# Designing a nanobody against a Halomonadaceae DUF1870 protein

The target is a DUF1870 domain-containing protein from Halomonadaceae.

Target sequence: MNAKELQALRKMLMLDVSEAAEIIGGVSKRSWQYWEAGRSPVPDDVEDKMLGLLTQRQYLMDEIEAKLDKEGDTISVPFYVHHAEFSEANPGKGILPWRISQSVAAELYANNLVNLK

Starting nanobody, numbered sequentially along the chain: AVQLQASGGGFVQPGGSLRLSCAASGFTDSITAVGWFRQAPGKEREFVSAITTFFGSTYYADSVKGRFTISRDNSKNTVYLQMNSLRAEDTATYYCAAITVYRGTISDESAYQYWGQGTQVTVSS

Folding the sequences together gives this model.
Amino acid sequence: MNAKELQALRKMLMLDVSEAAEIIGGVSKRSWQYWEAGRSPVPDDVEDKMLGLLTQRQYLMDEIEAKLDKEGDTISVPFYVHHAEFSEANPGKGILPWRISQSVAAELYANNLVNLK
Amino acid sequence: AVQLQASGGGFVQPGGSLRLSCAASGFTDSITAVGWFRQAPGKEREFVSAITTFFGSTYYADSVKGRFTISRDNSKNTVYLQMNSLRAEDTATYYCAAITVYRGTISDESAYQYWGQGTQVTVSS
């Protein structure tokens, strides 16, 4: 994974640099910025964690798309603007599941597949 | 690498119950889903059930819905398949498998990168 790929995936997952640095990298925001700037190579464990998040994101996409196929009508998918709203509806889930849920909801809405609620 | 160990198979009468376990070791942080597949003699391997690690979403083949329950114990890196109301047609070798990279639908065996050794389940009077 190169620097541009890391940054592109972080943005697609809707993660802030500080969130990615802390939760995925276990590093300072500055260290993560060096990776995205190409000043230091992306560690293999960070790449693996990012690819794992994309896999989780894709399975959430698949789950919602399967519901669309069965119901035949447009469904509404929640979009949690704040983490607190997500945590209330999804006890025990942290920042990464929240951001994946936002990323998926936004993409499905942009493709005219769902409404947001 | 990820290693998977399936266990809990055995002989049981029709209507009985068994609990299969799939213990994961190695680089387990990469696992995004665990699935169970089964293969009866002379038949192709078929999807049974799966669970995802982040959202805990569960998937079941139509033939096992309402009888089988998949669950996960994060503290032990172990996935369980509770099999109730067992029938003769449930007789098979059961395999657990793990997804680390997206390659297709969770019910497709080609989506799974790591496979455990089988455990035999025999349902007979």
């Amino acid at each position: 994974m190169n620097a541009k790929e890391l940054q592109a995936l972080r943005k697609m997952l809707m993660l802030d640099v500080s969130e990615a640095a802390e939760i995925i990298g276990g590093v300072s925001k500055r260290s993560w910025q060096y990776w995205e700037a190409g000043r230091s190579p992306v560690p293999d464990d960070v790449e693996d964690k990012m690819l794992g998040l994309l896999t989780q994101r894709q399975y959430l996409m698949d789950e919602i798309e399967a519901k669309l196929d069965k119901e035949g009508d447009t469904i509404s998918v929640p979009f949690y603007v704040h983490h607190a709203e997500f945590s209330e509806a999804n006890p025990g889930k942290g920042i990464l599941p929240w951001r994946i849920s936002q990323s998926v909801a936004a993409e499905l809405y942009a493709n005219n597949l769902v409404n947001l609620k | 690498a990820v290693q998977l160990q399936a266990s809990g198979g055995g002989f049981v009468q029709p209507g009985g119950s068994l609990r299969l376990s799939c213990a994961a070791s190695g680089f387990t942080d990469s696992i995004t889903a665990v699935g169970w597949f089964r293969q009866a003699p002379g038949k192709e391997r078929e999807f049974v059930s799966a669970i995802t690690t982040f959202f805990g979403s569960t998937y079941y083949a139509d033939s096992v819905k309402g009888r089988f329950t998949i669950s996960r114990d994060n503290s032990k890196n172990t996935v369980y398949l509770q099999m109730n109301s067992l029938r003769a047609e449930d007789t098979a070798t059961y395999y657990c498998a793990a997804i680390t990279v997206y390659r297709g639908t969770i019910s497709d065996e080609s989506a799974y990168q790591y496979w455990g050794q089988g455990t035999q389940v025999t349902v007979s009077s």

All structures and binding outcomes here are computed predictions, and none comes from an experiment.

## Contacts with target Q56, Y59 and E63

The first design makes two binder substitutions, F27V and S57D. F27 in CDR1 only grazes target D48, while S57 in CDR2 hydrogen-bonds to target E63. According to the structural model, the pair greatly decreases binding, so the starting nanobody remains the incumbent, the best design so far. No reliable pose emerges. An aspartate beside E63 would plausibly be repelled, though F27V may also contribute.

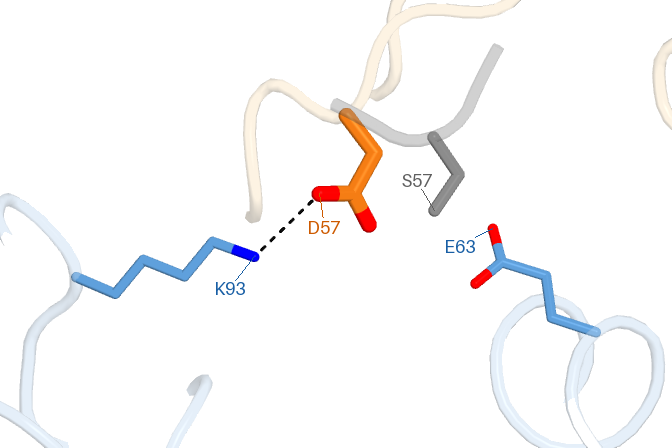
Binder substitution S57D near target E63 and K93, with the old side chain gray, the new one orange and target residues blue. Each close-up shows one of several predicted models, with close polar atoms joined by dashes; the description keeps to bonds found in a majority of the models.

Next come S57T and I106D, changing the serine that bonds to target E63 and a CDR3 isoleucine that rests against target Y59. With these, the binder is predicted to bind far less tightly, and both are dropped. The model cannot place this variant with confidence. One likely cost is putting a charge, which prefers water, where a hydrophobic side chain meets an aromatic ring.

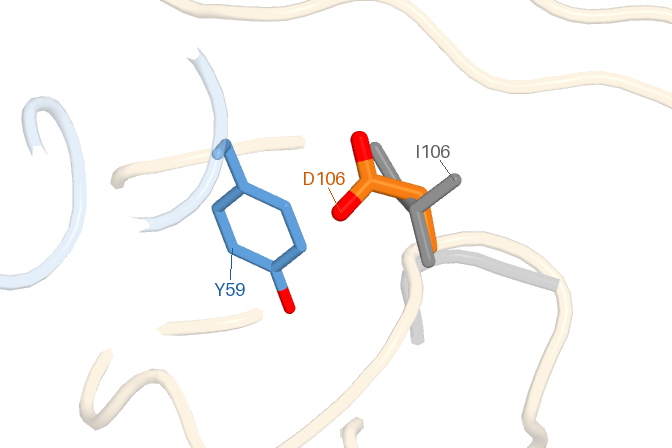
Binder substitution I106D beside target Y59, with the variant laid onto the incumbent's pose.

T32Y is then paired with V101L. Binder T32 sits against target G52, T55 and Q56, and V101 brushes target T55. The predicted effect is much weaker binding, so the incumbent stays. There is no dependable pose to inspect, but T32 lies close against a helix, where a tyrosine ring may not fit.

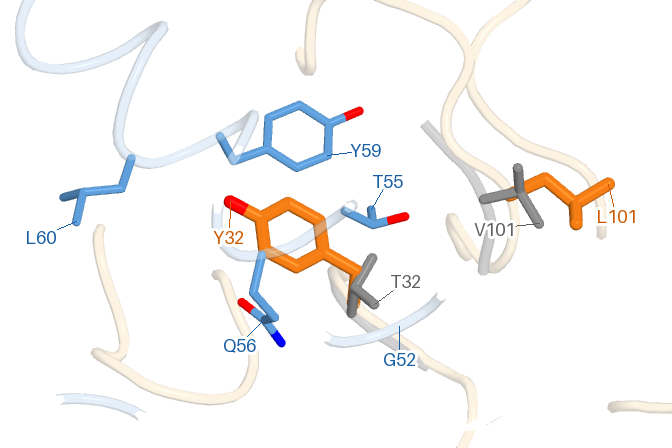
Binder substitutions T32Y and V101L laid onto the incumbent's pose, with target G52, T55, Q56, Y59 and L60.

T53N and F54Y change neighbors in CDR2. Binder T53 hydrogen-bonds to target Q56, and F54 lies on a mostly hydrophobic patch of target L53, Q56, L96, P97 and I100. In the model, the pair sharply decreases binding and is discarded. No convincing complex forms. Asparagine may miss the hydrogen bond, or the added hydroxyl may be poorly accommodated in that greasy patch.

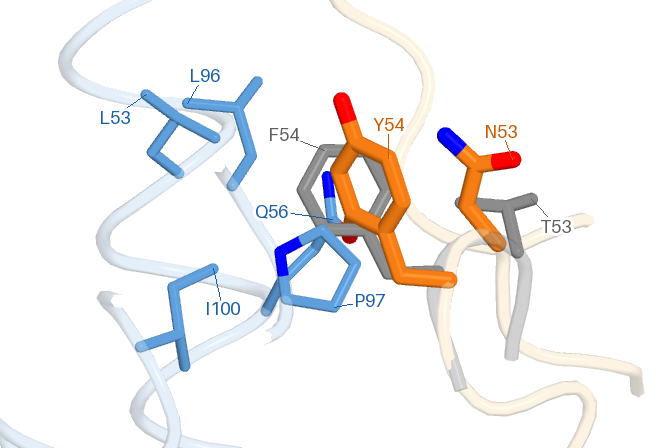
Binder substitutions F54Y and T53N with target L53, Q56, L96, P97 and I100.

## CDR3 along the target helix

The next design carries T100R and T105P. These binder threonines make only glancing contact, with target T55 and Y59 respectively. With both substitutions, the binder is predicted to bind more tightly, and this design becomes the incumbent. R100 forms a salt bridge with target D48, while P105 still just skims target Y59. The new charge pair is the likeliest explanation, although proline could also help by stiffening the loop.

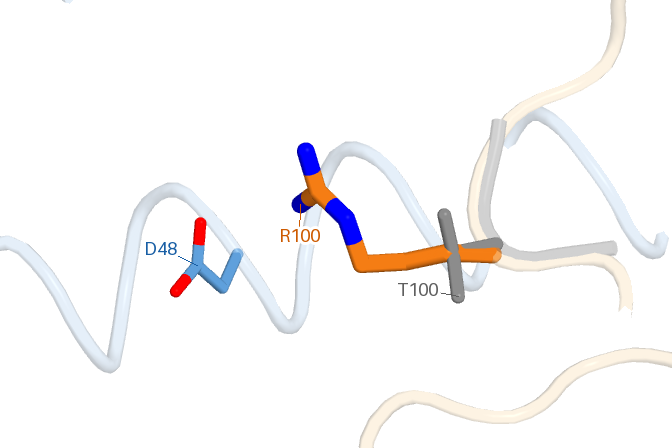
Binder substitution T100R with target D48.

On that background, R100Y replaces the arginine paired with target D48, and G104A changes a glycine whose backbone hydrogen-bonds to target Y59. The computed result is weaker binding, and neither is kept. Y100 only brushes target G52 and T55, whereas A104 retains the backbone bond. That points to the lost salt bridge, without excluding a cost from the added methyl.

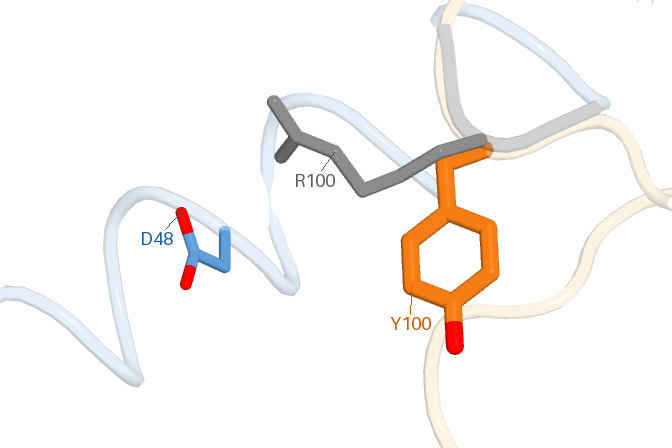
Binder substitution R100Y with target D48.

## CDR2 and the surface around target P97 and E63

F54L and Y102R replace two binder aromatics. F54 covers the hydrophobic patch. Y102 lies against target T55, Q58, Y59 and D62, hydrogen-bonding to D62 and, through its backbone, to T55. According to the model, the pair decreases binding, so the incumbent stands.

L54 reaches only target Q56 and P97. R102 keeps the backbone bond and makes a salt bridge with target D62, but loses Q58. Around target Y59, binder T32 and A33 gain contacts while the I99 packing and G104 bond disappear. The salt bridge may not repay that rearrangement and the reduced packing.

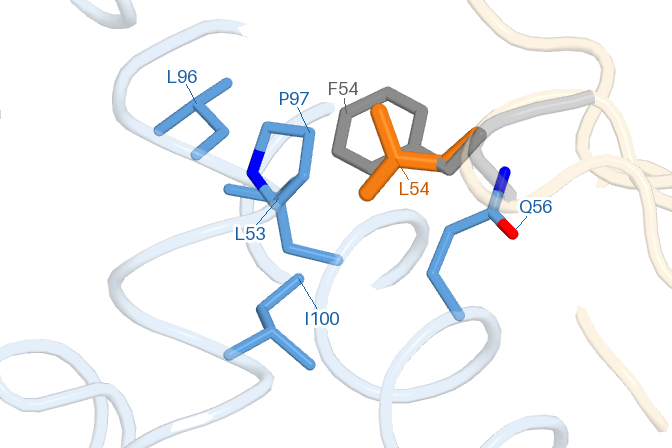
Binder substitution F54L with target L53, Q56, L96, P97 and I100.

Another design combines T52L with F54R. Binder T52 lightly touches target Q56 and Y59, and F54 again starts on the hydrophobic patch. With these substitutions, the modelled binder appears to hold the target less tightly, and they are set aside. L52 packs against target Y59, and R54 keeps only target L53 and Q56. Binder F55 gains packing on Q56 as T32 loses it, and the bond from S57 to target E63 breaks. Arginine probably suits the patch poorly, and the larger residue at 52 may displace its neighbors.

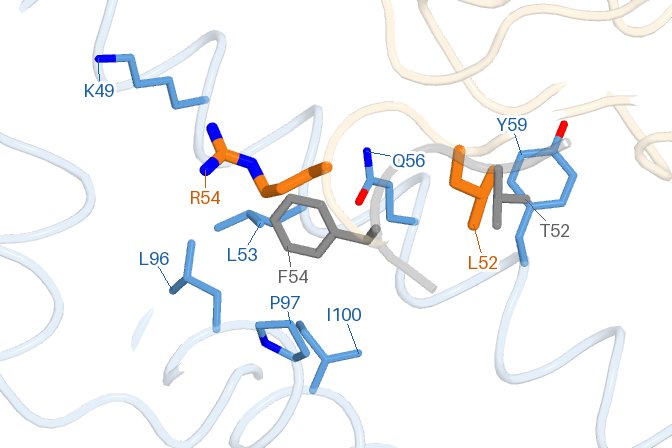
Binder substitutions F54R and T52L with target residues including L53, Q56, Y59 and P97.

F54L returns, now alongside Y59F in the binder's own CDR2. F54 contacts the patch around target P97, while binder Y59 grazes target Y59 and E63. The prediction is much stronger binding, making this the new incumbent.

L54 again contacts target Q56 and P97. Binder F59 now packs against target E63, and T52 settles against target Y59. Removing the hydroxyl may let CDR2 sit closer. Since F54L appears in both a losing and a winning pair, its partner seems to matter, but neither substitution is tested alone.

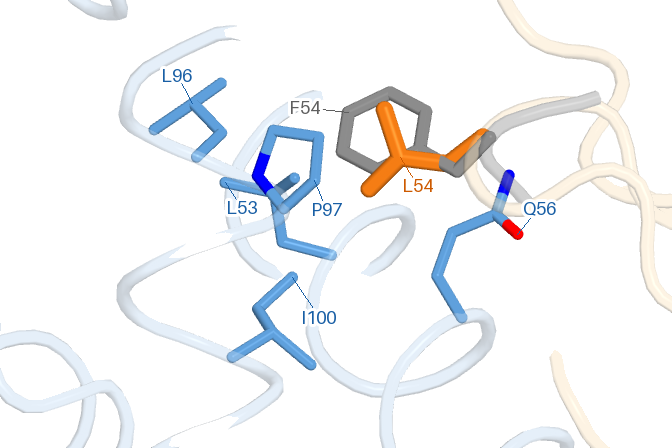
Binder substitution F54L beside target L53, Q56, L96, P97 and I100.

S57T and V101S follow. Binder S57 hydrogen-bonds to target E63, and V101 skims target L51 and T55. The model indicates decreased binding, and the incumbent is retained. T57 keeps the bond and adds packing against E63, while S101 grazes only target T55. These contacts do not clearly explain the loss.

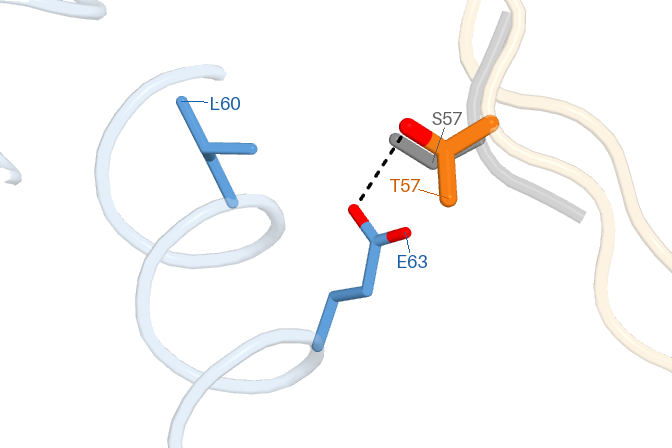
Binder substitution S57T with target L60 and E63.

## CDR3 around target Y59

Y102S and I106R alter the binder tyrosine spanning target T55, Q58, Y59 and D62, and the isoleucine beside target Y59. With this pair, the binder is expected to bind far less tightly, so neither carries forward. The pose is too uncertain to read. Serine presumably cannot cover the ring's footprint, and arginine may be a poor replacement for compact hydrophobic packing.

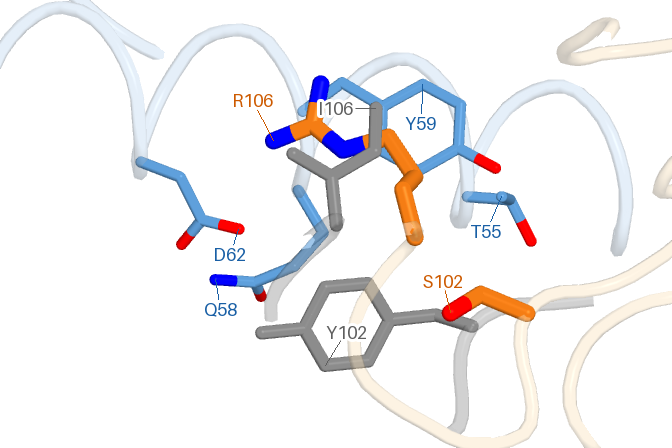
Binder substitutions Y102S and I106R with target T55, Q58, Y59 and D62.

Y102T and I106L change the same binder residues, both of which lean on target Y59. The computed effect is weaker binding, leaving the incumbent in place. Both new side chains still touch target Y59, but T102 loses the tyrosine's other contacts. As in the Y102R design, binder T32 and A33 gain contacts with target Y59 while I99 and G104 lose theirs. The repetition suggests that Y102 helps hold CDR3 in position.

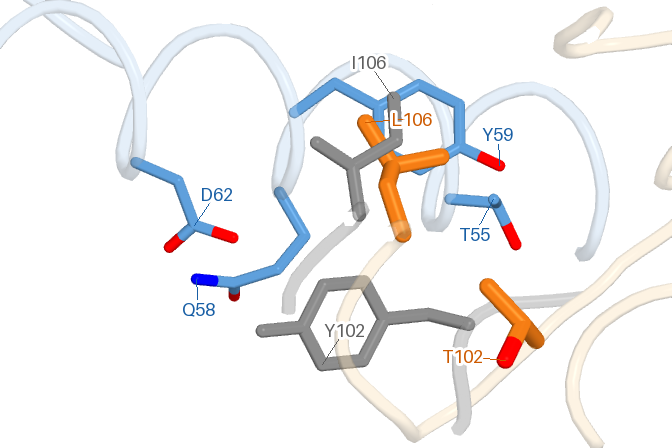
Binder substitutions Y102T and I106L with target T55, Q58, Y59 and D62.

## The loops around target Q56

The next substitutions are L54Q and A111W. Binder L54 rests on target Q56 and P97, and A111 scarcely reaches target Y59. According to the model, they greatly decrease binding, and both are dropped. No trustworthy pose results. Glutamine may be too polar for the patch, or tryptophan too large for the space near target Y59.

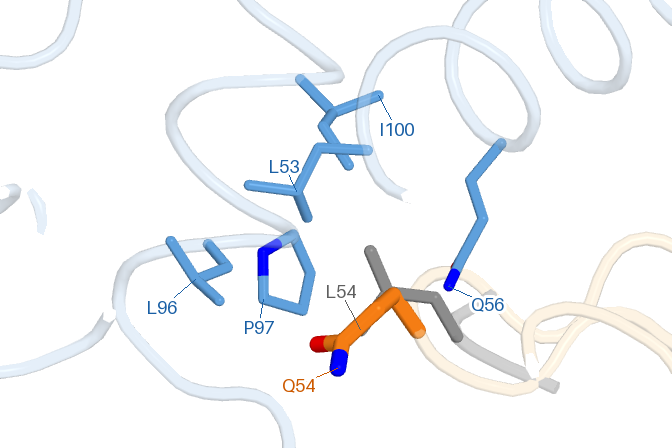
Binder substitution L54Q with target L53, Q56, L96, P97 and I100.

F55L and S57F both fall in CDR2. Binder F55 contacts target L60, P97 and I100, and S57 bonds to target E63. With them, the binder appears in the prediction to bind much less tightly, and the incumbent stays.

The pose shifts. L55 takes over the hydrophobic patch and makes a backbone bond to target Q56, while F57 lands on target L60, K93, P97 and I100. Binder T32 and T52 find new hydrogen bonds, but L54 loses its packing, T32 its backbone bond to Q56, and position 57 its bond to E63. The new contacts apparently do not compensate for those displaced.

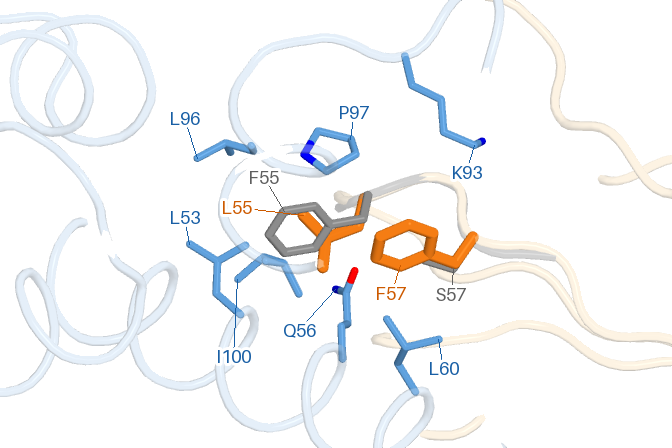
Binder substitutions F55L and S57F near target Q56, L60, K93, P97 and I100, with the old binder laid onto the new pose.

T32L and T52Y replace two binder threonines. T32 sits against target G52, T55 and Q56, with a backbone bond to Q56, and T52 contacts target Y59. The predicted outcome is much weaker binding, and the pair is rejected. The model finds no reliable placement. Crowding is a reasonable guess, since every design that enlarges either position fares worse.

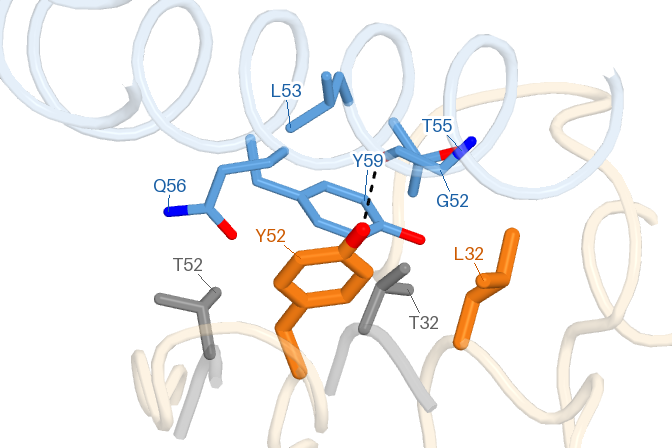
Binder substitutions T32L and T52Y with target G52, L53, T55, Q56 and Y59.

## The whole interface

The best design overall carries F54L, Y59F, T100R and T105P. It is predicted to bind far better than the starting nanobody, with moderate confidence in the modelled interface.

Final sequence: AVQLQASGGGFVQPGGSLRLSCAASGFTDSITAVGWFRQAPGKEREFVSAITTLFGSTFYADSVKGRFTISRDNSKNTVYLQMNSLRAEDTATYYCAAIRVYRGPISDESAYQYWGQGTQVTVSS

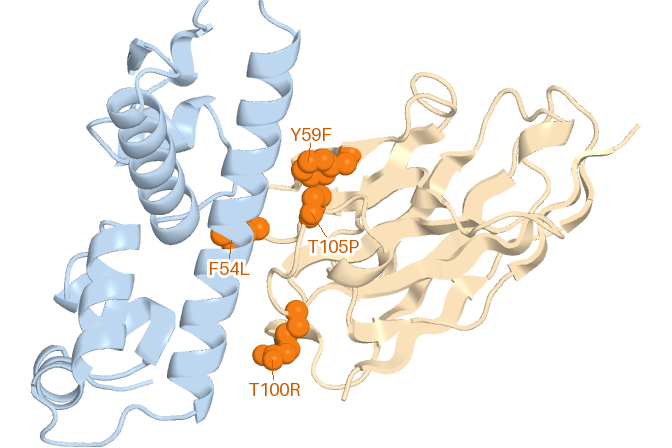
The final complex, with the target pale blue, the binder pale orange and side chains that differ from the start as orange spheres.

The predictions favor a binder that follows the target helix from D48 to E63 and covers the neighboring patch around P97 and I100. In CDR3, that means arginine at 100 for target D48, tyrosine at 102 for the stretch from T55 to D62, and hydrophobic I99 and I106 plus the G104 backbone around target Y59. In CDR2, they favor nonpolar side chains at 54 and 55 on the patch, phenylalanine at 59, and small hydrogen-bonding residues at 53 and 57 for target Q56 and E63.

They disfavor bulk at binder 32 and 52, polar or charged groups at 54, charge at 106, and replacement of S57 or Y102. Because every design changes two residues at once, each single-position preference remains an inference.